Target, H/ACA ribonucleoprotein complex subunit 2 from Arthropoda: MGKVKKEPVESEEVVTIKEEGNVSIKEEETYDDKLQNVNSISKPIASKKLTKKCYKLVKKAAKQKTFLRNGLKDVQTRLRKGETGIVLFAGDVTPIDIMCHLPAVCEEKGIPYVYVPSRSDLGAAMGVKRGTVSVLIREHPEYKDTYEELKEEISALPIPI

Starting design, a 93-residue minibinder: GEKILKKIKKLKKFFLRQYKKLKKLYKKYKKNKTKKLKEKLLKVRRKLLRKFIKRYDEIPSEDNLTKEELEMLLKLFEKFWYQMRKIRYKIKQ

Structure prediction before any mutation:
Amino acid sequence: MGKVKKEPVESEEVVTIKEEGNVSIKEEETYDDKLQNVNSISKPIASKKLTKKCYKLVKKAAKQKTFLRNGLKDVQTRLRKGETGIVLFAGDVTPIDIMCHLPAVCEEKGIPYVYVPSRSDLGAAMGVKRGTVSVLIREHPEYKDTYEELKEEISALPIPI
Amino acid sequence: GEKILKKIKKLKKFFLRQYKKLKKLYKKYKKNKTKKLKEKLLKVRRKLLRKFIKRYDEIPSEDNLTKEELEMLLKLFEKFWYQMRKIRYKIKQ
Repeated sequence: MGKVKKEPVESEEVVTIKEEGNVSIKEEETYDDKLQNVNSISKPIASKKLTKKCYKLVKKAAKQKTFLRNGLKDVQTRLRKGETGIVLFAGDVTPIDIMCHLPAVCEEKGIPYVYVPSRSDLGAAMGVKRGTVSVLIREHPEYKDTYEELKEEISALPIPI
Repeated sequence: GEKILKKIKKLKKFFLRQYKKLKKLYKKYKKNKTKKLKEKLLKVRRKLLRKFIKRYDEIPSEDNLTKEELEMLLKLFEKFWYQMRKIRYKIKQ
């Protein structure tokens, strides 16, 4: 239940309005452009460099069945059950009420987490066209070194206020 | 309804009481910043965080809450989480 909505009578986002005639793809959104859509409470937010590392690891984890948990509800359930890993949240999600408590859960369980600017980019990193609100990246031998490096970088981020 | 409101109010009372104890311990640490007091402060803070989240999770999901109940719960959580981050930040400074 949940994601649909409450008031979003218009879950017709499934019925995509193609703007093909409006496609003027001269410039992609820059990291700074995407930051403009990030909620003020989406802290800590990954730097441009860290964001790229996060997406790279997501791509690797997506190739390993069950080592990338995808979606707000699945991530929530897995954290409650005691799974560990690295959690990424999209920072441009509204409404935030549905996920605002998950950083506290991560901290209580000792799980490193960070916000990345764009739910669309997070989804793209795992090979899906729709945006993704949150993922849990589990450690796997195929990307263990990259995973440990990212984990240390995220754990070293300043405490957001 | 009425049961949910009582749980939210009990959670608020629990937070305020426990946070008051945490602030007293922080004041002791601020006056004498020993490693022992810092470790105790962080341990007490983590325990409060764990107990709050457990009680928060016992409250029915958003779909079972009235608009008023949801607003009260979210405001309470925002206060809780801000205060918990604030004190962690101060301890690390």

The site centers on a helical stretch of the target from Cys100 to Glu108, where small hydrophobic residues lie beside His101 and the acidic Glu107 and Glu108. It is flanked by loop residues around Asp97 and by the chain's tail, Ile159 to Ile161. The binder meets it with its second and third helices. All structures here are models, so every effect on binding is a prediction, not a measurement. Each design is compared with its parent, the best design up to that point.

Q: Does Arg45Val make the predicted binder–target association less stable?

A: Yes, much less stable. In the parent, Arg45 on the binder's second helix forms a salt bridge with the target's Glu107. Valine is short and uncharged, and with it the model finds no reliable way to dock the binder. Losing the charge pair is the likely cause, and the mutation is dropped.

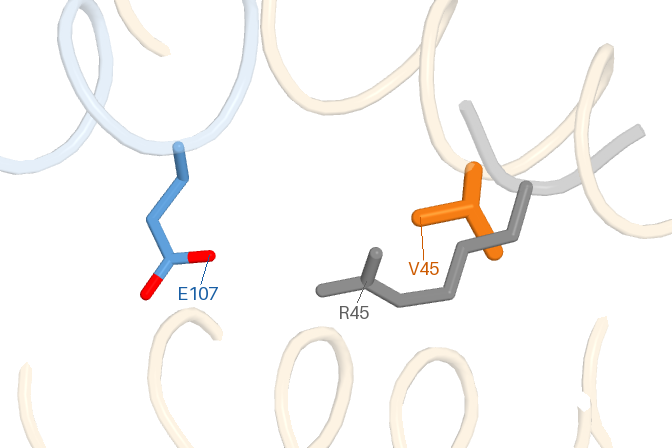
Arg45Val beside the target's Glu107, with the old side chain in gray, the new one in orange and target residues in blue. In every panel, a dashed line is a polar contact in that particular model; the text counts only contacts that most of the models share.

Q: Is the Asp57Tyr design predicted to be better, worse or a tie?

A: A tie. Asp57, on the binder's second helix, forms a salt bridge with the target's Arg80. Tyrosine gives that up and lies against the target's Gln76, Arg80, His101 and Val105. The ring's broader contact may roughly repay the lost charge pair. The parent stays.

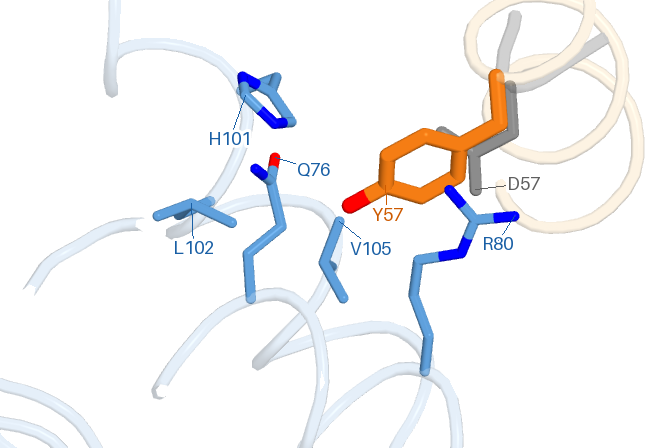
Asp57Tyr with the target's Gln76, Arg80, His101, Leu102 and Val105.

Q: If only designs predicted to improve binding make the cut, does Tyr56Phe with Arg88Phe qualify?

A: It doesn't; predicted binding falls sharply, and the binder docks in a different way. On its second helix, Tyr56 rests against the target's His101, whereas Phe56 ends up at Ile96. On its third helix, Arg88 touches the target's Ile159 and forms a salt bridge with Glu107, whereas Phe88 lies against Glu107 and Glu108 with no charge to offer them. Either the missing hydroxyl or the missing charge could be responsible, and neither mutation is kept.

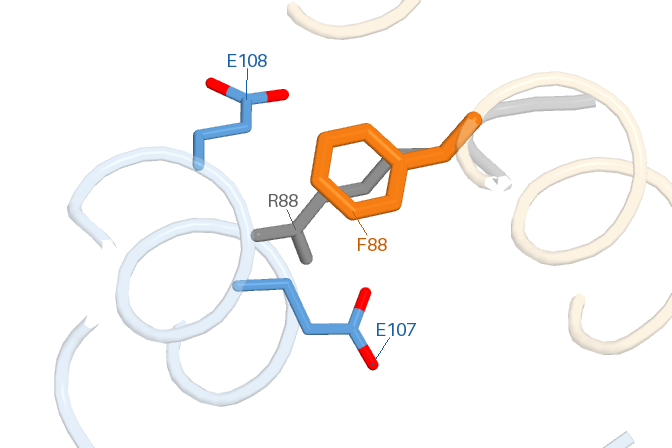
Arg88Phe with the target's Glu107 and Glu108, the parent binder superimposed on the new pose.

Q: Imagine a binder that differs from the parent only by Leu49Tyr and Glu62Trp. How would its modeled affinity compare?

A: It would be far lower. Leu49, on the binder's second helix, nestles against the target's Glu107 and Glu108, while Glu62, in a binder loop, only grazes Asp97 and Ile98. With large aromatic rings at both positions, no dependable complex emerges. Crowding is plausible, though this design cannot show which ring is to blame. Both are discarded.

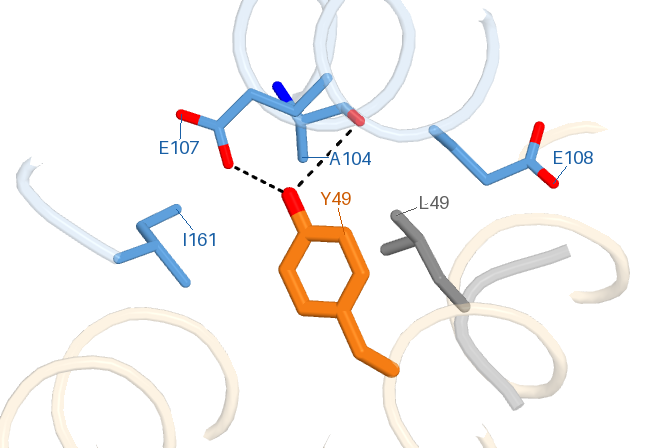
Leu49Tyr with the target's Ala104, Glu107, Glu108 and Ile161.

Q: With Leu49Phe and Phe77Leu, would the binder be expected to lose its grip?

A: Yes, its predicted grip loosens greatly, and its placement becomes uncertain. This pair puts a ring where the binder's Leu49 meets the target's Glu107 and Glu108. It also removes one from the third helix, where Phe77 covers the target's Cys100, His101 and Ala104. The hydrophobic content is unchanged overall, which suggests that shape matters at one or both positions. The parent is retained.

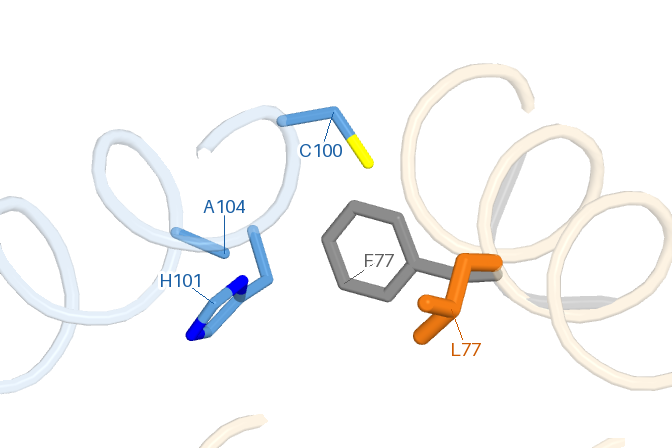
Phe77Leu with the target's Cys100, His101 and Ala104, the variant superimposed on the parent's pose.

Q: With Arg45Leu, is modeled binding tightened or loosened?

A: Loosened, and by a lot. Leucine reaches farther than valine but is equally unable to replace the salt bridge from the binder's Arg45 to the target's Glu107, and again no trustworthy docking results. The position appears to need a positive charge that hydrophobic bulk cannot replace, so Arg45 stays.

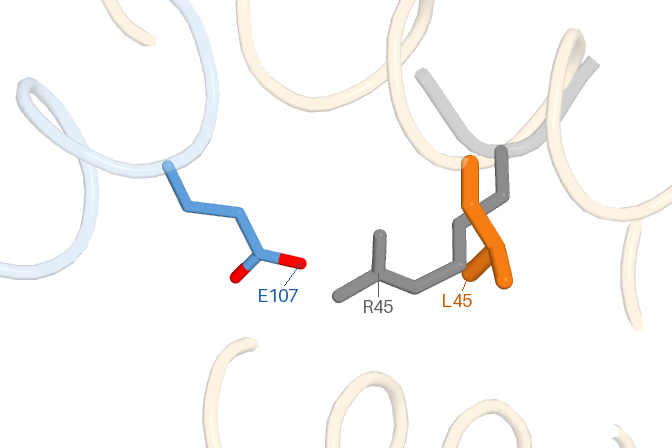
Arg45Leu with the target's Glu107, the variant superimposed on the parent's pose.

Q: Does Phe77Gln destabilize the computed association?

A: Yes, severely. The binder's Phe77 lays a flat, nonpolar face over the target's Cys100, His101 and Ala104. Glutamine is flexible and polar, and the model can no longer place the binder with any certainty. This mutation stands alone, so it shows that Phe77 matters, probably because its ring fits that patch. Phenylalanine is kept.

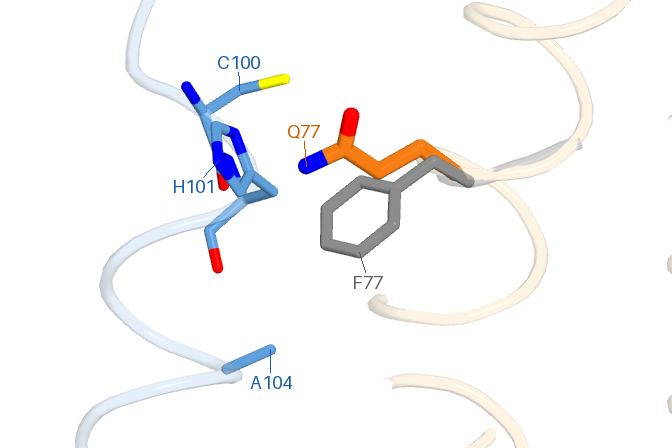
Phe77Gln with the target's Cys100, His101 and Ala104, the variant superimposed on the parent's pose.

Q: How should the prediction for Tyr82Phe with Arg85Gln be tagged: better, worse or tie?

A: Better. Both positions are on the binder's third helix. Residue 82 has no lasting contact with the target as either tyrosine or phenylalanine. Arg85 only brushes the target's Ile159, Pro160 and Ile161, and Gln85 brushes these along with Glu107 and Tyr113. The binder also settles a little differently: its Leu49 picks up the target's Ala104, and its Leu74 moves from Asp97 to Met99.

That improved nonpolar contact may help, but the light touches at the mutated positions explain little, and neither mutation can be credited alone. This design becomes the parent.

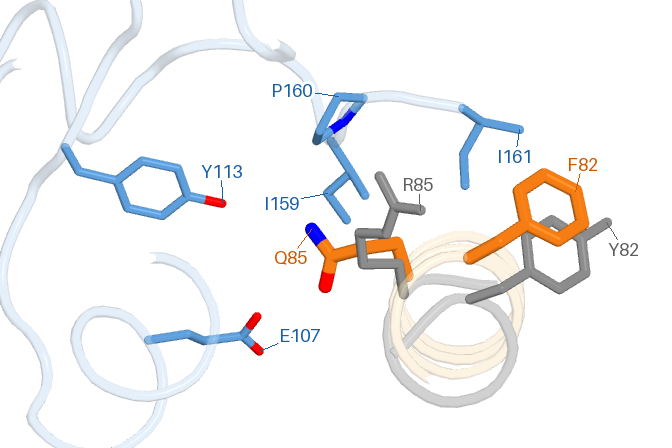
Arg85Gln and Tyr82Phe with the target's Glu107, Tyr113, Ile159, Pro160 and Ile161.

Q: Does Tyr56Leu qualify as a predicted improvement in binding?

A: It doesn't; predicted binding drops steeply. The binder's Tyr56 lies against the target's His101, and with leucine there the model gives no reliable complex. Leucine lacks both the ring and the hydroxyl. Since the earlier design containing Phe56 also fared badly, the whole tyrosine may be needed, although that design had a second mutation. Tyr56 remains.

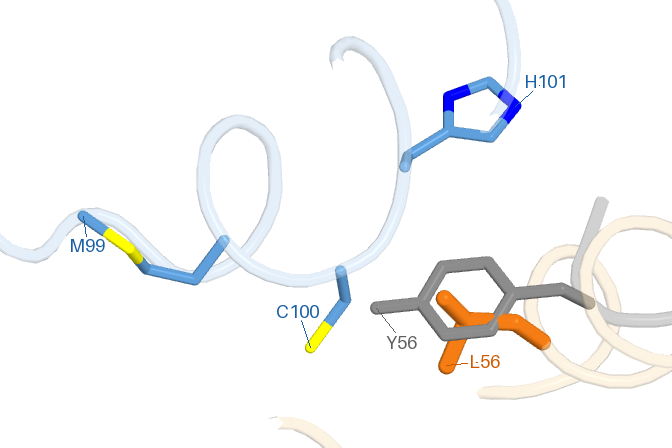
Tyr56Leu with the target's Met99, Cys100 and His101.

Q: If Trp81Tyr were the only difference from the parent, how would the expected affinity compare?

A: It would be much lower. Trp81, on the binder's third helix, spreads across the target's Pro103, Ala104 and Glu107. Tyrosine is aromatic too, yet it leaves the docking unresolved. Presumably its single ring cannot cover this surface as tryptophan's fused rings do. The mutation is not kept.

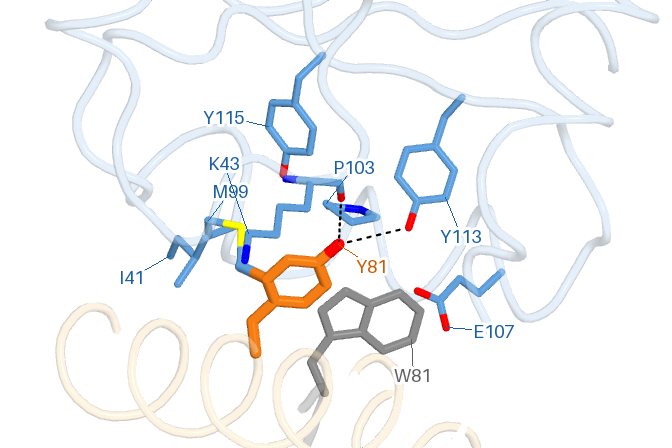
Trp81Tyr with the target's Ile41, Lys43, Met99, Pro103, Glu107, Tyr113 and Tyr115.

Q: Would the Leu73Glu design lose grip on the target in the model?

A: Yes, its predicted grip loosens, though it still docks. Leu73, on the binder's third helix, touches the target's Met99. Glutamate gives up that hydrophobic contact and brings a negative charge close to the target's Asp97, where repulsion is likely. The binder moves somewhat, so its Leu74 trades Met99 for Asp97 and its Phe82 reaches the target's Ile41 and Lys43. These new contacts apparently do not make up the loss, and the parent stands.

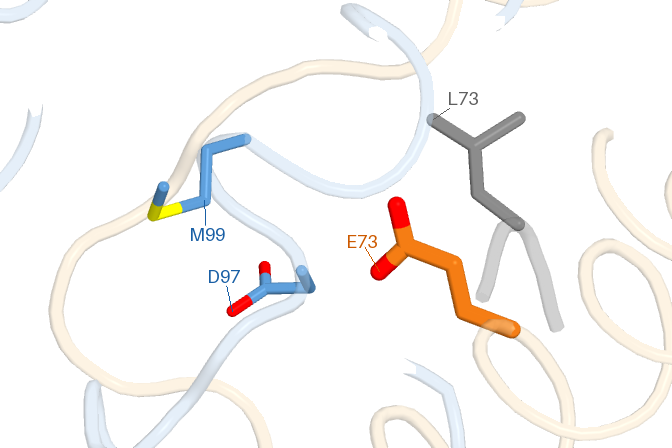
Leu73Glu with the target's Asp97 and Met99.

Q: With Trp81Tyr and Tyr89Lys together, is predicted binding tighter or looser?

A: Far looser, with no settled binding position. Besides shrinking the binder's ring over the target's Pro103, Ala104 and Glu107, this design replaces Tyr89, which leans from the third helix onto the target's Ile159 and Ile161. A charged lysine seems a poor partner for isoleucines. But Trp81Tyr is already very damaging alone, so all that can be said is that Tyr89Lys does not rescue it. Neither is carried forward.

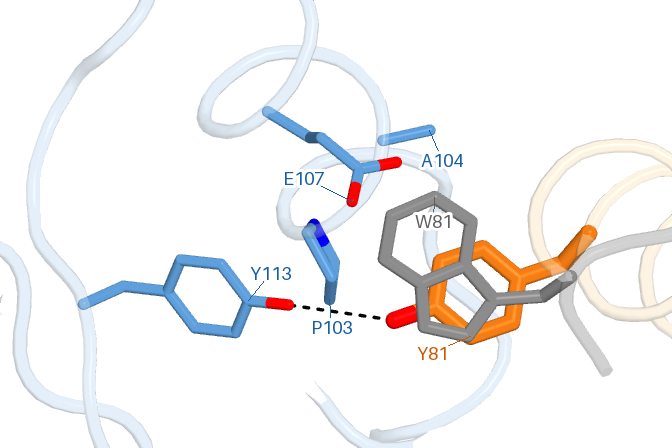
Trp81Tyr with the target's Pro103, Ala104, Glu107 and Tyr113.

Q: Does Leu74Val make the modeled association less stable?

A: No, it is predicted to become more stable. On the binder's third helix, Val74 touches the same target residues as Leu74, namely Pro95 and Met99. The new contacts are elsewhere: the binder's Glu62 reaches the target's Met99, and its Leu70 reaches Ile96. A shorter hydrophobic side chain may let this part of the binder sit closer to the target's loop. This design becomes the parent.

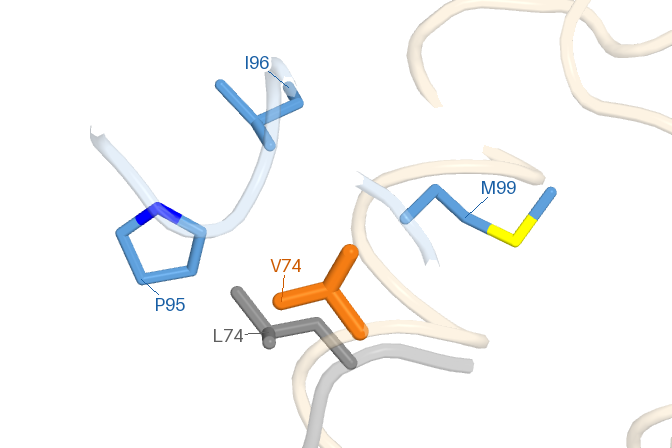
Leu74Val with the target's Pro95, Ile96 and Met99.

Q: Better, worse or tie: what is predicted for Ile53Val, Pro60Arg, Ser61Asn and Leu70Ile together?

A: Better. On the binder's second helix, Val53 keeps Ile53's contacts with the target's Ala104 and Val105 but lets go of His101 and Glu108. Pro60 has no persistent contact, whereas Arg60 lies along the target's Asp97 and Ile98 and forms a salt bridge with Asp97. Residue 61 makes no lasting contact before or after. On the third helix, Leu70 touches the target's Ile96 and Met99, while Ile70 meets Asp97.

Elsewhere, the binder's Tyr56 gains a hydrogen bond to the backbone of the target's Asp97, and Val74 now meets Ile96 and Asp97. The binder's Leu49 loses Ala104, its Glu62 loses Met99, and its Asp63 loses a salt bridge to the target's Lys73. A positive charge facing Asp97 is an appealing explanation, but no mutation here is tested alone. All four pass into the new parent.

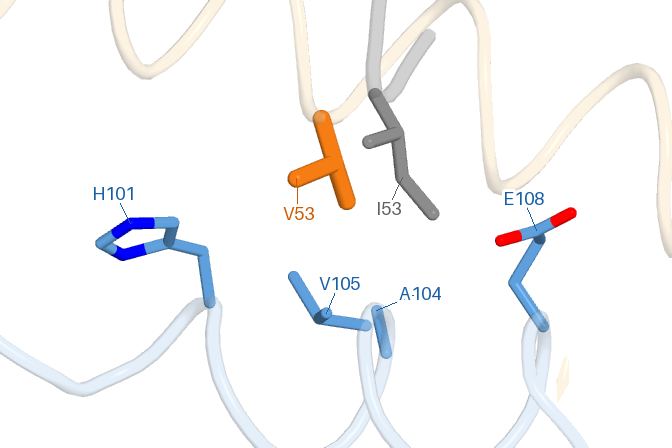
Ile53Val with the target's His101, Ala104, Val105 and Glu108.

Q: Where only a predicted gain in binding will do, does Leu49Tyr alone qualify?

A: It doesn't; predicted binding goes far down. The binder's Leu49 sits against the target's Glu107 and Glu108, and with tyrosine the model cannot settle on a complex. This isolates a mutation previously seen only in a pair. All the designs with a ring at position 49 fare badly, suggesting too little room against the target's helix. Leucine stays.

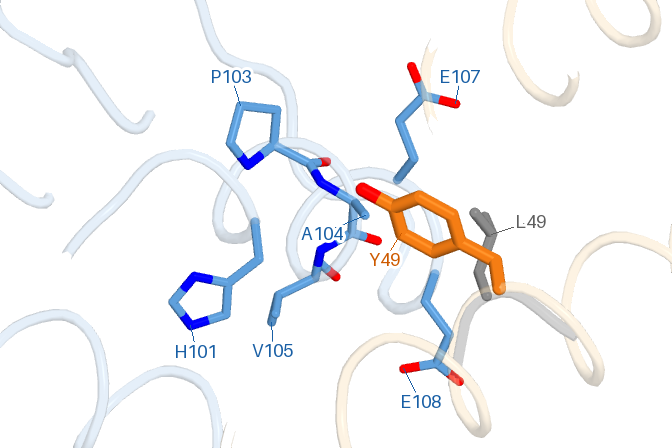
Leu49Tyr with the target's His101, Pro103, Ala104, Val105, Glu107 and Glu108, the variant superimposed on the parent's pose.

Q: Picture the parent with Tyr56Met, Ile70Val, Val74Ile and Phe77Lys. How would its computed affinity compare?

A: It would be far lower, with no credible docking. Methionine replaces the binder's Tyr56, which touches the target's Cys100 and His101 and hydrogen-bonds to the Asp97 backbone. Lysine puts a charge where Phe77 covers the target's Ile41, Cys100, His101 and Ala104. The other mutations are milder, altering Ile70 beside the target's Asp97 and Val74 beside Ile96 and Asp97. The lost rings are the likeliest cause, given the earlier single mutations at 56 and 77. None of the four is kept.

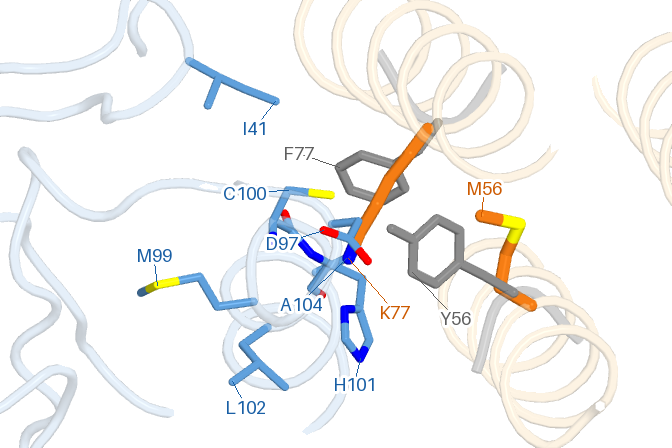
Phe77Lys and Tyr56Met with the target's Ile41, Asp97, Met99, Cys100, His101, Leu102 and Ala104, the variant superimposed on the parent's pose.

Q: With Arg45His, Arg50His, Arg88Tyr and Tyr89Ile, would the binder's predicted grip slip?

A: Yes, badly, and the model no longer places it reliably. In the parent, the binder's Arg45 and Arg88 form salt bridges with the target's Glu107, and Arg50 forms one with Glu108. Histidine is shorter and mostly neutral, and tyrosine is uncharged, so these glutamates probably go unpartnered. The mutations at 88 and 89 also alter the side chains that meet the target's Ile159 and Ile161. The blame cannot be divided, and the parent is unchanged.

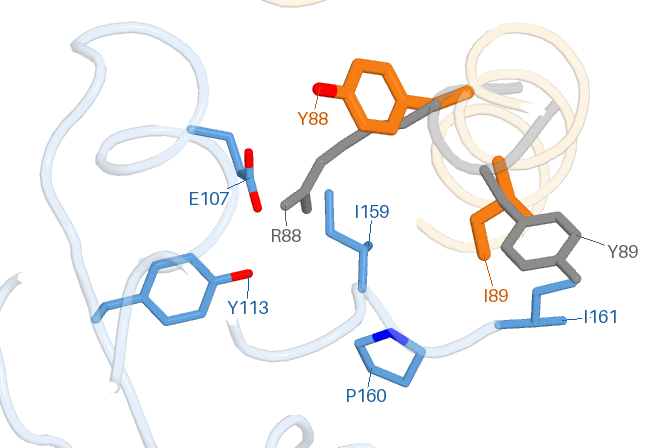
Arg88Tyr and Tyr89Ile with the target's Glu107, Tyr113, Ile159, Pro160 and Ile161.

The best design overall carries Ile53Val, Pro60Arg, Ser61Asn, Leu70Ile, Leu74Val, Tyr82Phe and Arg85Gln. It is predicted to bind far better than the starting design, and its interface is modeled with confidence.

Final sequence: GEKILKKIKKLKKFFLRQYKKLKKLYKKYKKNKTKKLKEKLLKVRRKLLRKFVKRYDEIRNEDNLTKEEIEMLVKLFEKFWFQMQKIRYKIKQ

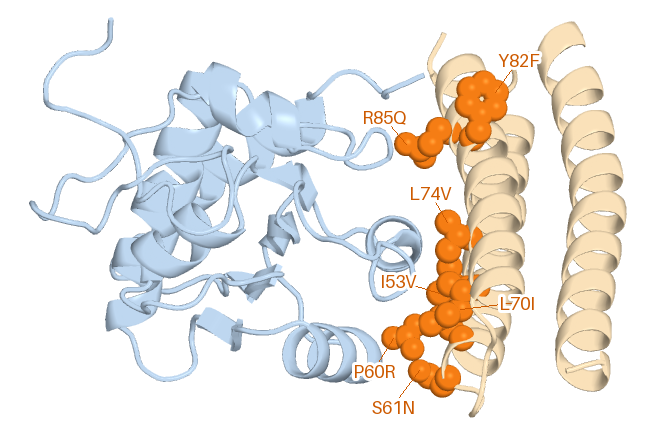
The whole final complex, with the target in pale blue, the binder in pale orange and the side chains that differ from the start as orange spheres.

Against this target, the predictions favor an aromatic center flanked by positive charges. The binder's Tyr56, Phe77 and Trp81 cover the target from Cys100 to Ala104, and each suffers from a lone substitution, even another aromatic in the case of Trp81. Arg45 facing the target's Glu107 is the best-supported charge pair. Arg88 at Glu107, Arg50 at Glu108 and Arg60 at Asp97 follow the same logic, although they are only changed in groups.

Around that center, the models prefer modest aliphatic side chains on the binder: leucine at 49, leucine over glutamate at 73, and valine over leucine at 74. Val53 and Ile70 fit this pattern without being tested alone. Toward the target's tail, the best design has Tyr89 against Ile159 and Ile161, and Gln85 touching Ile159 while hydrogen-bonding to Glu107. Position 57 accepts either aspartate or tyrosine in the starting design. The predictions argue against a ring at 49, smaller or nonaromatic replacements at 56, 77 and 81, uncharged residues in place of the arginines facing the glutamates, and a negative charge at 73 next to the target's Asp97.